The target was a winged helix-turn-helix domain-containing protein from Bradyrhizobium.

Target sequence: MLRRPRLLAPSVLSLGNVELHLGSNEAVVADTKILLRRREALILGALLMRRDRVITRAALIEEIYGFDDEIESNTLEAQVSRLRKKLLELGGDVEIRSMRGIGYILRLAPPR

Starting nanobody, numbered sequentially along the chain: QVQLQESGGGLVQAGGSLRLSCVASGRTGSILYSVWFRQAPGKERKFVAAIFNGYTYYAESVKGRFTISRDNAKNTVHLQMNSLKPEDTAVYYCHSDDFDTYKHYWGKGTQVTVSS

Folding the sequences together gives this model.
């Protein structure tokens, strides 16, 4: 074999009905395909990779802002709010919880 | 419903230690995010330490001096406070977040006073 077969290991992170395709800004929410803004995709990816634990605000900033990125006029909170709204509007069954004093966690939304 | 009760506050000299406890009573079958906040007179309530799902988190000002822990059998969260400083003087509040019911709970607070 002159090269490895295409890796079928998932380059997709998921929780509930939400998927993020790694290496792109593409997500699927309740069977609806969308293109996320770069920061939103980075936030969603960071949250999806940290099951069952809080990602601190500082750690999330470090992961989504590059070494020489300007601090945008939008806060991290604004970016998270935008992502949260998109997930809700498209019928995602997950929620981004703000963890007072620390950061954020992504989890399955509780049943009603 | 869940009720939170703090204990362990008091007066201590600088360099001393105190151990705060927060006991949750009532229905406690869900995973709780437990946090200690503190509020000095005339100041905003500030984060001190938190525990969730076995992970612990600390404000930079207390890191290395304070340790948060949970005793699930007793539904109790502890804050061990060592090497206390006068700037640690505050009312300490226990707070819990119930992810399954969306309910938030606060204790009444316990006074910690560190004399120089």
């Amino acid at each position: 074999m002159l090269r490895r077969p295409r890796l079928l290991a998932p380059s997709v992170l998921s929780l509930g009905n939400v998927e993020l395709h790694l290496g792109s800004n593409e997500a699927v929410v309740a069977d609806t395909k969308i293109l996320l803004r770069r920061r939103e995709a980075l936030i969603l990816g960071a949250l999806l990779m940290r099951r069952d634990r809080v990602i601190t605000r500082a750690a999330l900033i470090e992961e989504i802002y590059g070494f020489d990125d300007e601090i945008e006029s939008n806060t991290l909170e604004a970016q998270v709010s935008r992502l949260r709204k998109k997930l809700l509007e498209l019928g995602g069954d997950v929620e981004i919880r703000s963890m007072r004093g620390i950061g954020y966690i992504l989890r399955l939304a509780p049943p009603r | 419903q869940v009720q939170l009760q703090e204990s362990g506050g008091g007066l201590v000299q600088a360099g001393g230690s105190l151990r705060l406890s927060c006991v949750a009573s009532g229905r406690t079958g869900s995973i709780l995010y437990s946090v200690w906040f503190r509020q000095a007179p005339g100041k905003e309530r500030k984060f001190v330490a938190a525990i969730f799902n076995g992970y612990t988190y600390y404000a930079e000002s207390v890191k290395g001096r304070f340790t948060i822990s949970r005793d699930n059998a007793k539904n109790t969260v502890h804050l061990q406070m060592n090497s206390l400083k006068p700037e640690d003087t505050a009312v300490y509040y226990c707070h819990s977040d119930d992810f399954d019911t969306y309910k938030h709970y606060w204790g009444k607070g316990t006074q910690v006073t560190v004399s120089s």

All structures and outcomes here were predicted by computer, and none was tested experimentally.

## Trial 1: Tyr102

Methionine went in place of the binder's Tyr102, in CDR3. The starting design had no reliable pose, so the tyrosine had no assignable contacts. In the model, this mutation made the binder less sticky toward the target. The pose stayed uncertain, leaving no structural explanation.

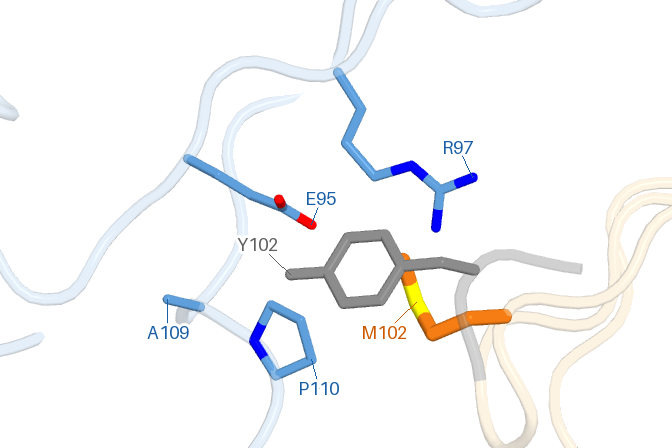
Methionine in place of binder Tyr102, with the old side chain gray, the new one orange, and target Glu95, Arg97, Ala109 and Pro110 blue. In every panel, a dashed line is a polar contact in that particular model; the text follows the consensus of the predictions, so the two can differ.

## Trial 2: Asn53

Serine went in place of the binder's Asn53, in CDR2, whose partners were likewise unknown. Following this mutation, the binder was predicted to bind less tightly. Again no dependable pose emerged, and the starting design remained the baseline.

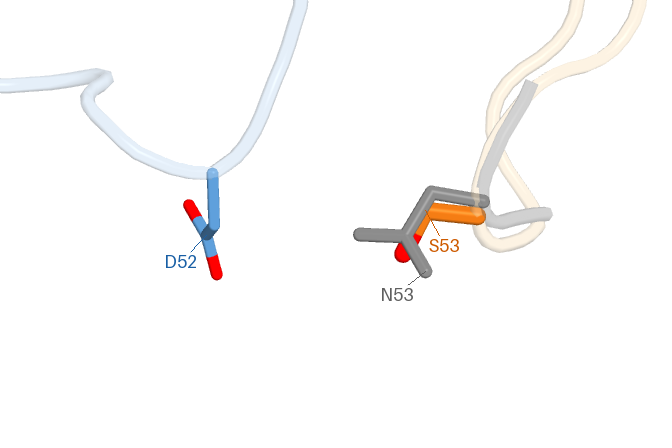
Serine in place of binder Asn53, shown with target Asp52.

## Trial 3: His95

Tyrosine went in place of the binder's His95, at the base of CDR3, also without assignable contacts. This raised predicted affinity far above the baseline and was carried forward. A definite pose appeared, with Tyr95 against Arg100 in a target loop. The larger ring probably gave that arginine a surface to lie on, as aromatic rings often do for its flat, charged tip.

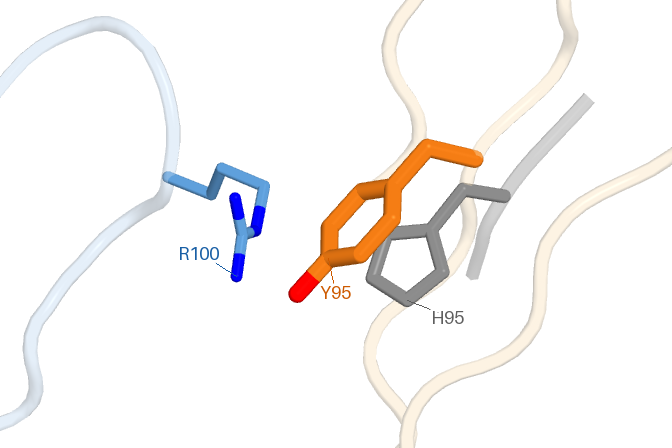
Tyrosine in place of binder His95, shown with target Arg100.

## Trial 4: Phe99

Tryptophan went in place of the binder's Phe99, in CDR3, which lay against the target's strand residues Arg97, Met99, Ile105 and Arg107 and made a backbone hydrogen bond to Arg107. The mutation appeared to enhance modelled binding and joined the baseline.

Trp99 kept those contacts, and both it and binder Asp98 gained backbone hydrogen bonds to target Arg97. Binder Phe52 and Tyr57 also reached target Arg53 and Thr56, respectively. The broader ring likely covered this patch of greasy side chains and arginine stems more fully, steadying the loop.

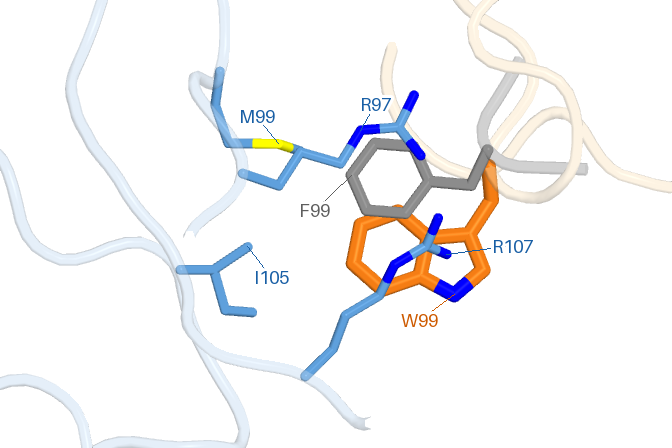
Tryptophan in place of binder Phe99, shown with target Arg97, Met99, Ile105 and Arg107.

## Trial 5: Tyr57

Phenylalanine went in place of the binder's Tyr57, in CDR2, which touched target Val54, Thr56 and Ile102 and hydrogen-bonded to the Val54 backbone. Afterward, the binder was predicted to hold on far more loosely than the baseline.

The ring kept its three neighbors, but the hydrogen bond vanished. Binder Phe37, Ala50 and Phe52 also lost contact with target Gly101, Ile102 and Arg53, respectively. Since only a hydroxyl had been removed, its bond probably helped seat this whole face.

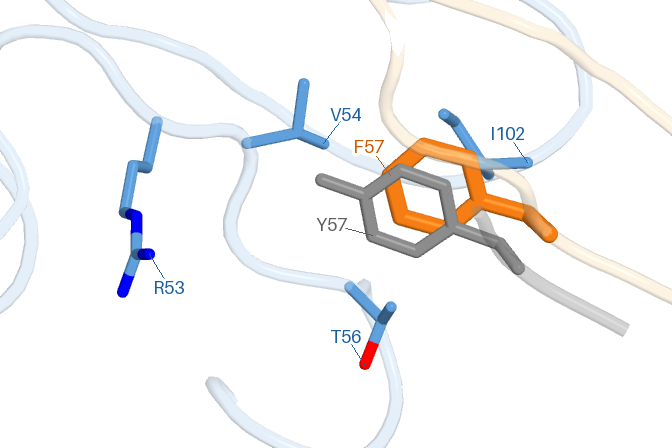
Phenylalanine in place of binder Tyr57, shown with target Arg53, Val54, Thr56 and Ile102.

## Trial 6: Tyr33

Histidine went in place of the binder's Tyr33, in CDR1, which nestled against target Met99, Arg100 and Ile102 and hydrogen-bonded to the Arg100 backbone. In the model, the binder became less sticky.

His33 preserved the hydrogen bond but no longer touched target Ile102, and the binder's framework residues Phe37 and Phe47 lost contacts with the same loop. The smaller ring seemed to supply the polar partner without filling the space.

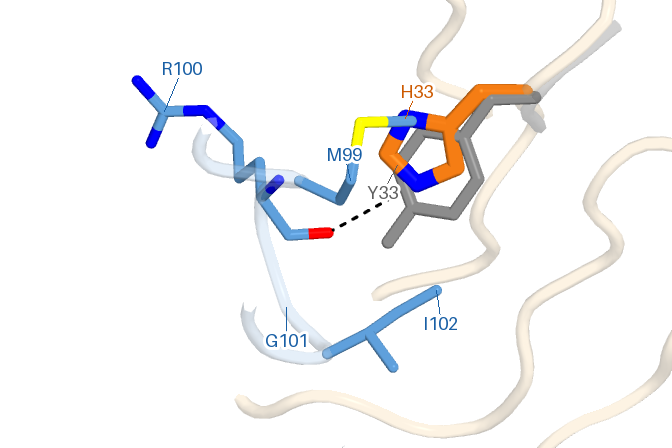
Histidine in place of binder Tyr33, shown with target Met99, Arg100, Gly101 and Ile102.

## Trial 7: Phe52 and Tyr102

Tyrosine went in place of the binder's Phe52, in CDR2, and arginine in place of its Tyr102. Phe52 had touched target Arg53, Val54, Met99 and Ile105, while Tyr102 lay against target Glu95 and Arg97 and hydrogen-bonded to Glu95 and Arg107. Following both mutations, the binder was expected to bind far less tightly.

Tyr52 kept the packing and added a hydrogen bond to target Arg107. Binder Arg102 formed a salt bridge with target Glu95 but sat near the positive Arg97 and Arg112. Binder Tyr55 lost its hold on target Asp52. Either charge repulsion or displacement of CDR2 could have contributed, and neither mutation could be blamed alone.

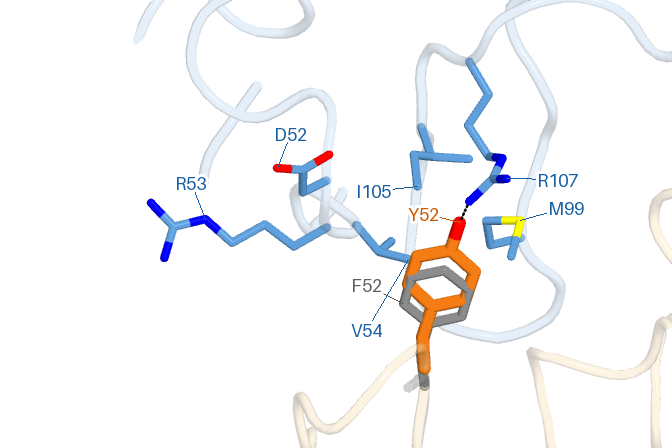
Tyrosine in place of binder Phe52, shown with target Asp52, Arg53, Val54, Met99, Ile105 and Arg107.

## Trial 8: Tyr33

Asparagine went in place of the binder's Tyr33, the ring bonded to the backbone of target Arg100. This lowered predicted affinity far below the baseline. Asn33 touched only target Met99, and the binder's CDR3 lost hydrogen bonds to target Arg97 and Arg107. Although polar, asparagine was probably too short to stand in for tyrosine.

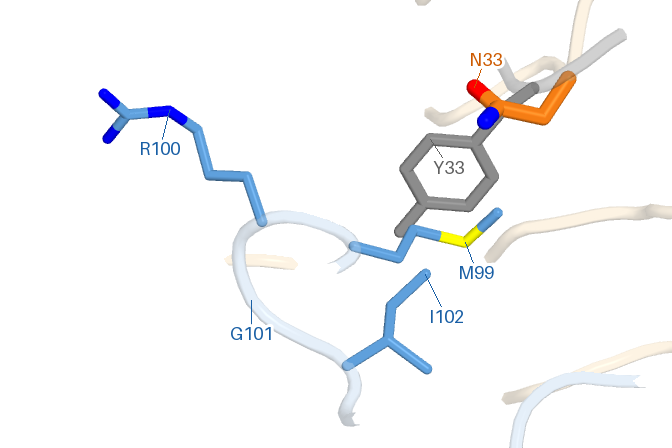
Asparagine in place of binder Tyr33, shown with target Met99, Arg100, Gly101 and Ile102.

## Trial 9: Tyr33

Tryptophan went in place of the binder's Tyr33, which lay along target Met99, Arg100 and Ile102. It appeared to impair modelled binding severely. Trp33 touched target Val54, Met99 and Ile102 but lost both the packing and the hydrogen bond at Arg100. Aromatic bulk apparently could not make up for a well-placed polar group.

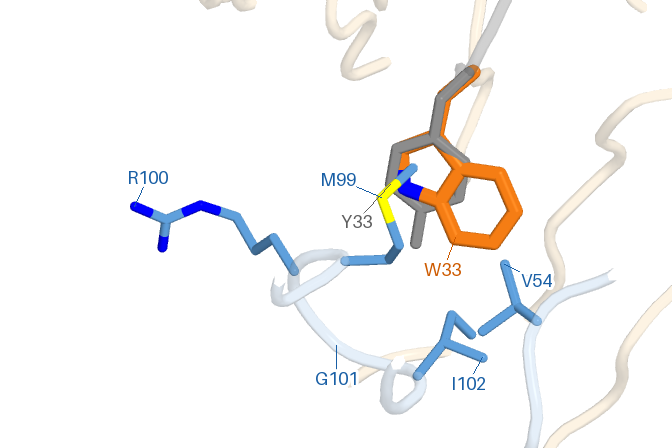
Tryptophan in place of binder Tyr33, shown with target Val54, Met99, Arg100, Gly101 and Ile102.

## Trial 10: Tyr95

Aspartate went in place of the binder's Tyr95, which rested on target Arg100 and hydrogen-bonded to it. The binder was then predicted to hold on more loosely than the baseline. Asp95 made a salt bridge with that arginine, but the ring contact was gone, and binder Tyr33 and Trp106 stopped packing against it too. An aromatic enclosure seemed worth more here than an opposite charge.

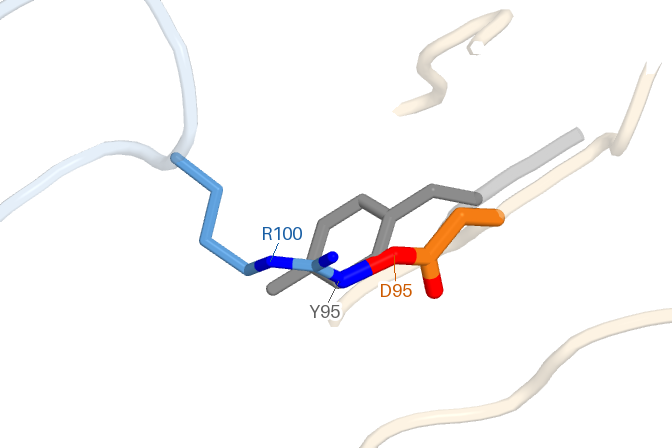
Aspartate in place of binder Tyr95, shown with target Arg100.

## Trial 11: Tyr33

Leucine went in place of the binder's Tyr33, which combined packing with a bond to the target's Arg100 backbone. In the model, this left the binder much less sticky. Leu33 retained only the contact with target Met99, presumably because it had neither the reach nor a hydrogen-bonding group.

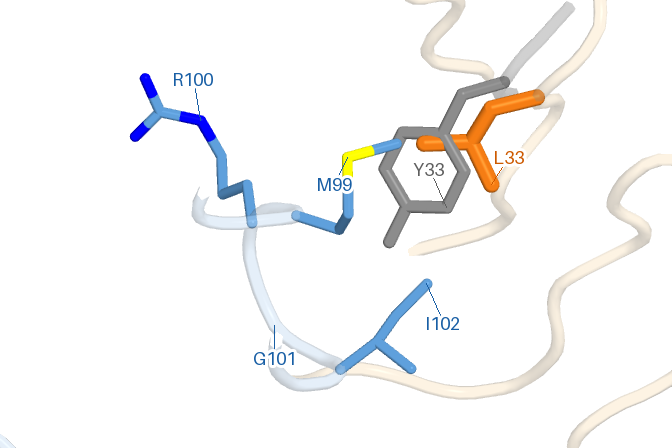
Leucine in place of binder Tyr33, shown with target Met99, Arg100, Gly101 and Ile102.

## Trial 12: Tyr33

Methionine went in place of the binder's Tyr33, again removing the ring beside target Met99, Arg100 and Ile102. Following this mutation, the binder was expected to bind far less tightly, and its pose became uncertain. Histidine, the only replacement to preserve the backbone hydrogen bond, had cost the least, suggesting that this bond mattered most at the position.

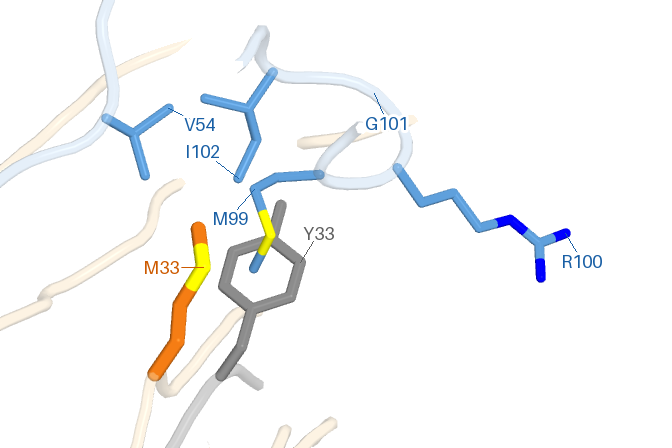
Methionine in place of binder Tyr33, shown with target Val54, Met99, Arg100, Gly101 and Ile102.

## Trial 13: Tyr55

Arginine went in place of the binder's Tyr55, in CDR2, which leaned on the target's loop residues Asp52 and Arg53 and hydrogen-bonded to Asp52. Predicted affinity fell far below the baseline.

Arg55 made no salt bridge with the aspartate and instead sat near the positive target Arg53. Binder Ala50 and Phe52 lost contacts, and Tyr57 lost its bond to target Val54. Removing the tyrosine probably loosened CDR2, with repulsion perhaps adding to the cost.

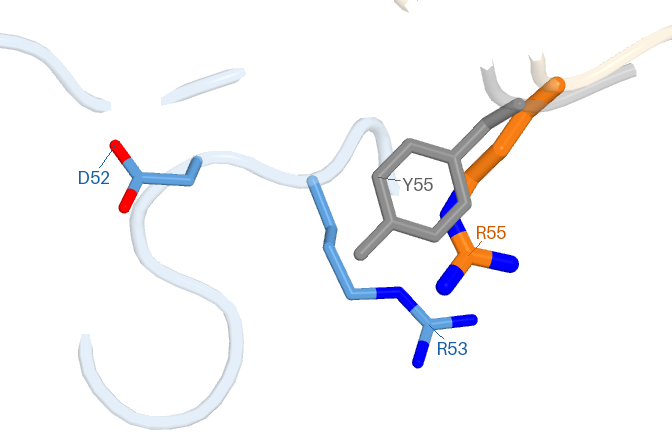
Arginine in place of binder Tyr55, shown with target Asp52 and Arg53.

## Trial 14: Val35

Histidine went in place of the binder's Val35, in CDR1, which only grazed target Arg100. It appeared to impair modelled binding. His35 reached target Ile102, but nearby binder Tyr33 lost its hydrogen bond and its packing on target Arg100 and Ile102. The larger side chain likely crowded out a more useful neighbor.

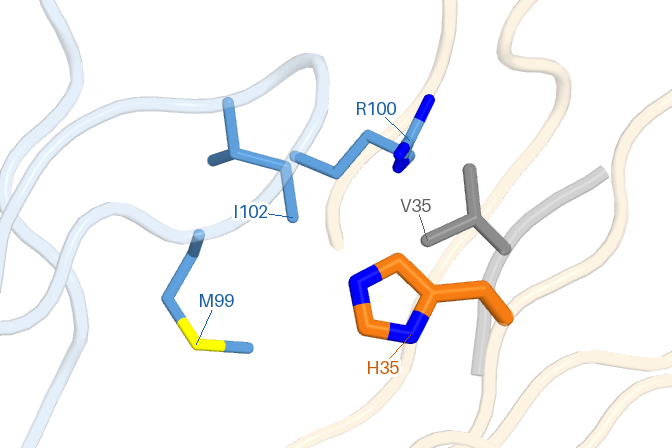
Histidine in place of binder Val35, shown with target Met99, Arg100 and Ile102.

## Trial 15: Tyr55

Serine went in place of the binder's Tyr55, the partner of target Asp52 and Arg53. Afterward, the predicted hold was looser than the baseline's. Ser55 made no lasting contact, and binder Ala50, Phe52 and Tyr57 suffered the same losses as with arginine. A hydroxyl so close to the backbone presumably could not span the gap.

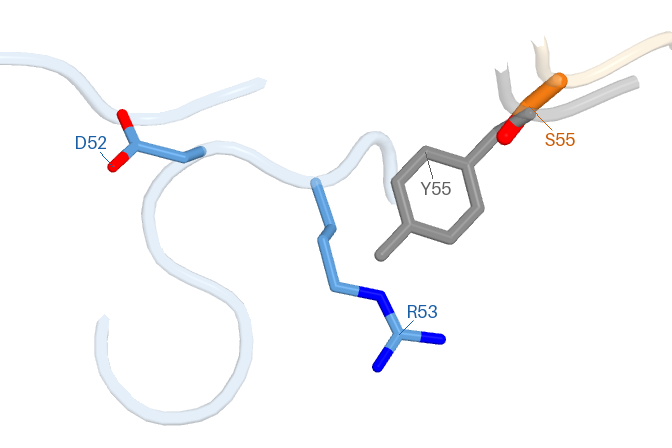
Serine in place of binder Tyr55, shown with target Asp52 and Arg53.

## Trial 16: Tyr55

Glycine went in place of the binder's Tyr55, removing the side chain that met target Asp52 and Arg53. In the model, the binder became far less sticky. Gly55 found no stable partner, and binder Phe52 and Tyr57 again lost contacts. All three replacements broke the bond from Tyr57 to target Val54, suggesting that Tyr55 braced its neighbors. Glycine's flexibility may have made matters worse than with serine.

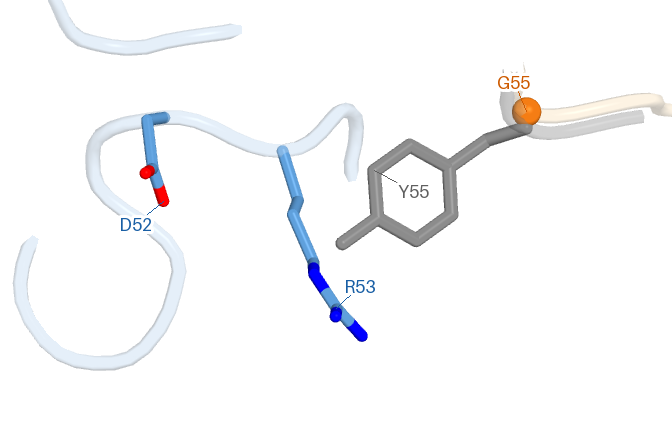
Glycine in place of binder Tyr55, shown with target Asp52 and Arg53.

## Trial 17: His104

Glutamate went in place of the binder's His104, in CDR3, which only brushed target Arg100. Following this mutation, the binder was predicted to bind more tightly, and it became the baseline.

Glu104 formed a salt bridge with that arginine, although binder Trp99 lost its backbone bond to target Arg97. Unlike aspartate at binder position 95, this acid supplied a charge partner without sacrificing the tyrosine ring, which probably explained the difference.

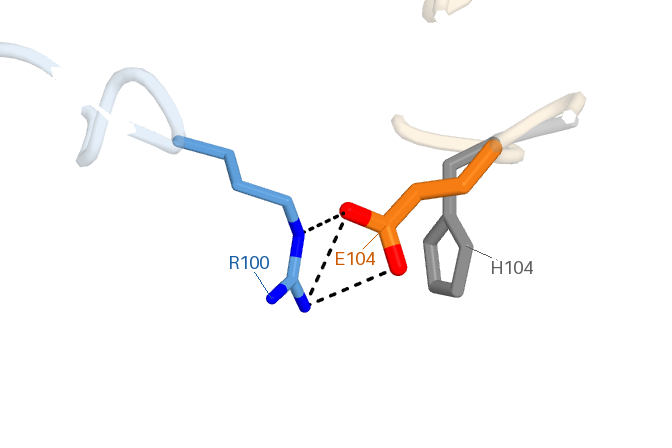
Glutamate in place of binder His104, shown with target Arg100.

## Trial 18: Asp100

Valine went in place of the binder's Asp100, in CDR3, which made only glancing contact with target Arg107. Predicted affinity stayed about at baseline, and the mutation was not kept. Val100 merely skimmed target Arg97, Arg107 and Pro110, while binder Trp99 regained its bond to Arg97. This position seemed too peripheral for the swap to matter.

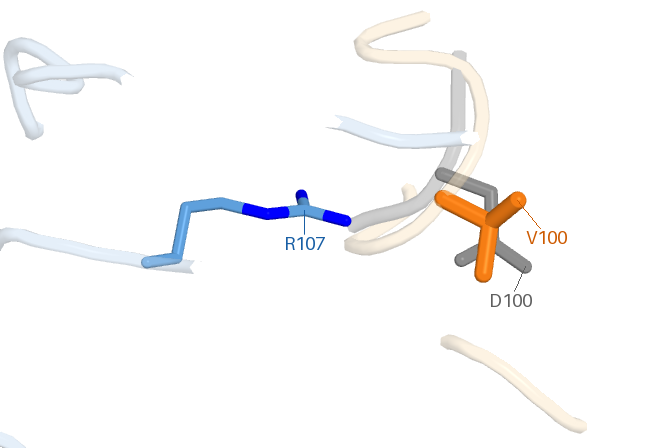
Valine in place of binder Asp100, shown with target Arg107.

## Trial 19: Asp98 and Tyr102

Glutamate went in place of the binder's Asp98 and lysine in place of its Tyr102, both in CDR3. Asp98 had made a backbone hydrogen bond to target Arg97, while Tyr102 hydrogen-bonded to target Glu95 and lay against Arg97 and Arg107. The pair appeared to enhance modelled binding and was kept.

Glu98 preserved the backbone bond, and binder Trp99 recovered its own to target Arg97. Lys102 formed a salt bridge with target Glu95 and lay along Arg97, though near the positive Arg107. The bridge may have helped, but arginine had made one too in a pair that fared badly, and neither mutation here was tested alone.

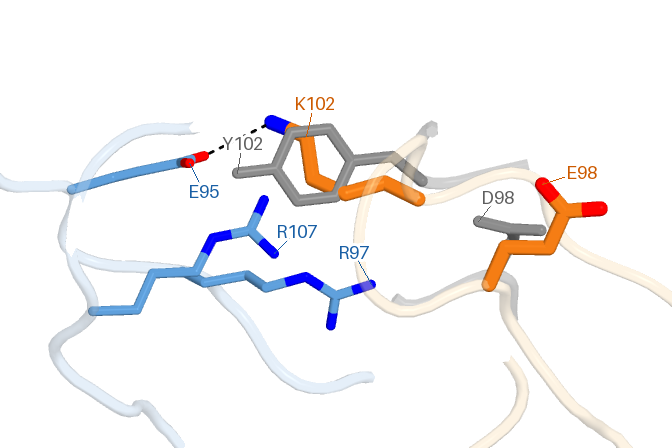
Lysine in place of binder Tyr102 and glutamate in place of binder Asp98, shown with target Glu95, Arg97 and Arg107.

## The resulting design

The best design came from trial 19 and carried Tyr95, Glu98, Trp99, Lys102 and Glu104, all in CDR3. It had a confidently modelled interface and was predicted to bind far better than the start.

Final sequence: QVQLQESGGGLVQAGGSLRLSCVASGRTGSILYSVWFRQAPGKERKFVAAIFNGYTYYAESVKGRFTISRDNAKNTVHLQMNSLKPEDTAVYYCYSDEWDTKKEYWGKGTQVTVSS

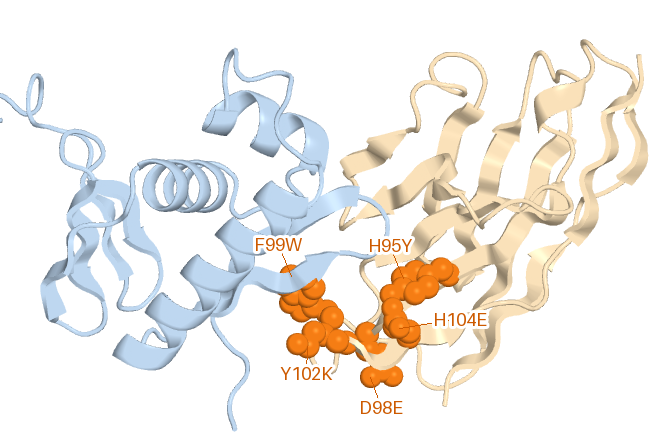
The final complex, with the target pale blue, the binder pale orange and the side chains that differ from the start as orange spheres.

## What the target wanted

The predictions favored surrounding target Arg100 with aromatic rings and an acid: binder Tyr95, Phe37 and Trp106 for packing, Glu104 for a salt bridge, and Tyr33 for a bond to its backbone. On the target's strands, they favored a large ring, binder Trp99, over Met99, Ile105 and the stems of Arg97 and Arg107. Binder Asp97 paired with target Arg97, and the combination of binder Glu98 and Lys102 suited the region beside target Glu95.

In CDR2, the models favored tyrosines at binder positions 55 and 57, bonded to target Asp52 and the Val54 backbone, with Phe52 packed alongside. They disfavored replacing the binder's tyrosines at 33, 55 or 57, crowding position 33 from position 35, trading the ring at 95 for an acid, or placing arginine at 55 beside target Arg53. Added charge looked most useful where it left the aromatic contacts with the target's loops intact.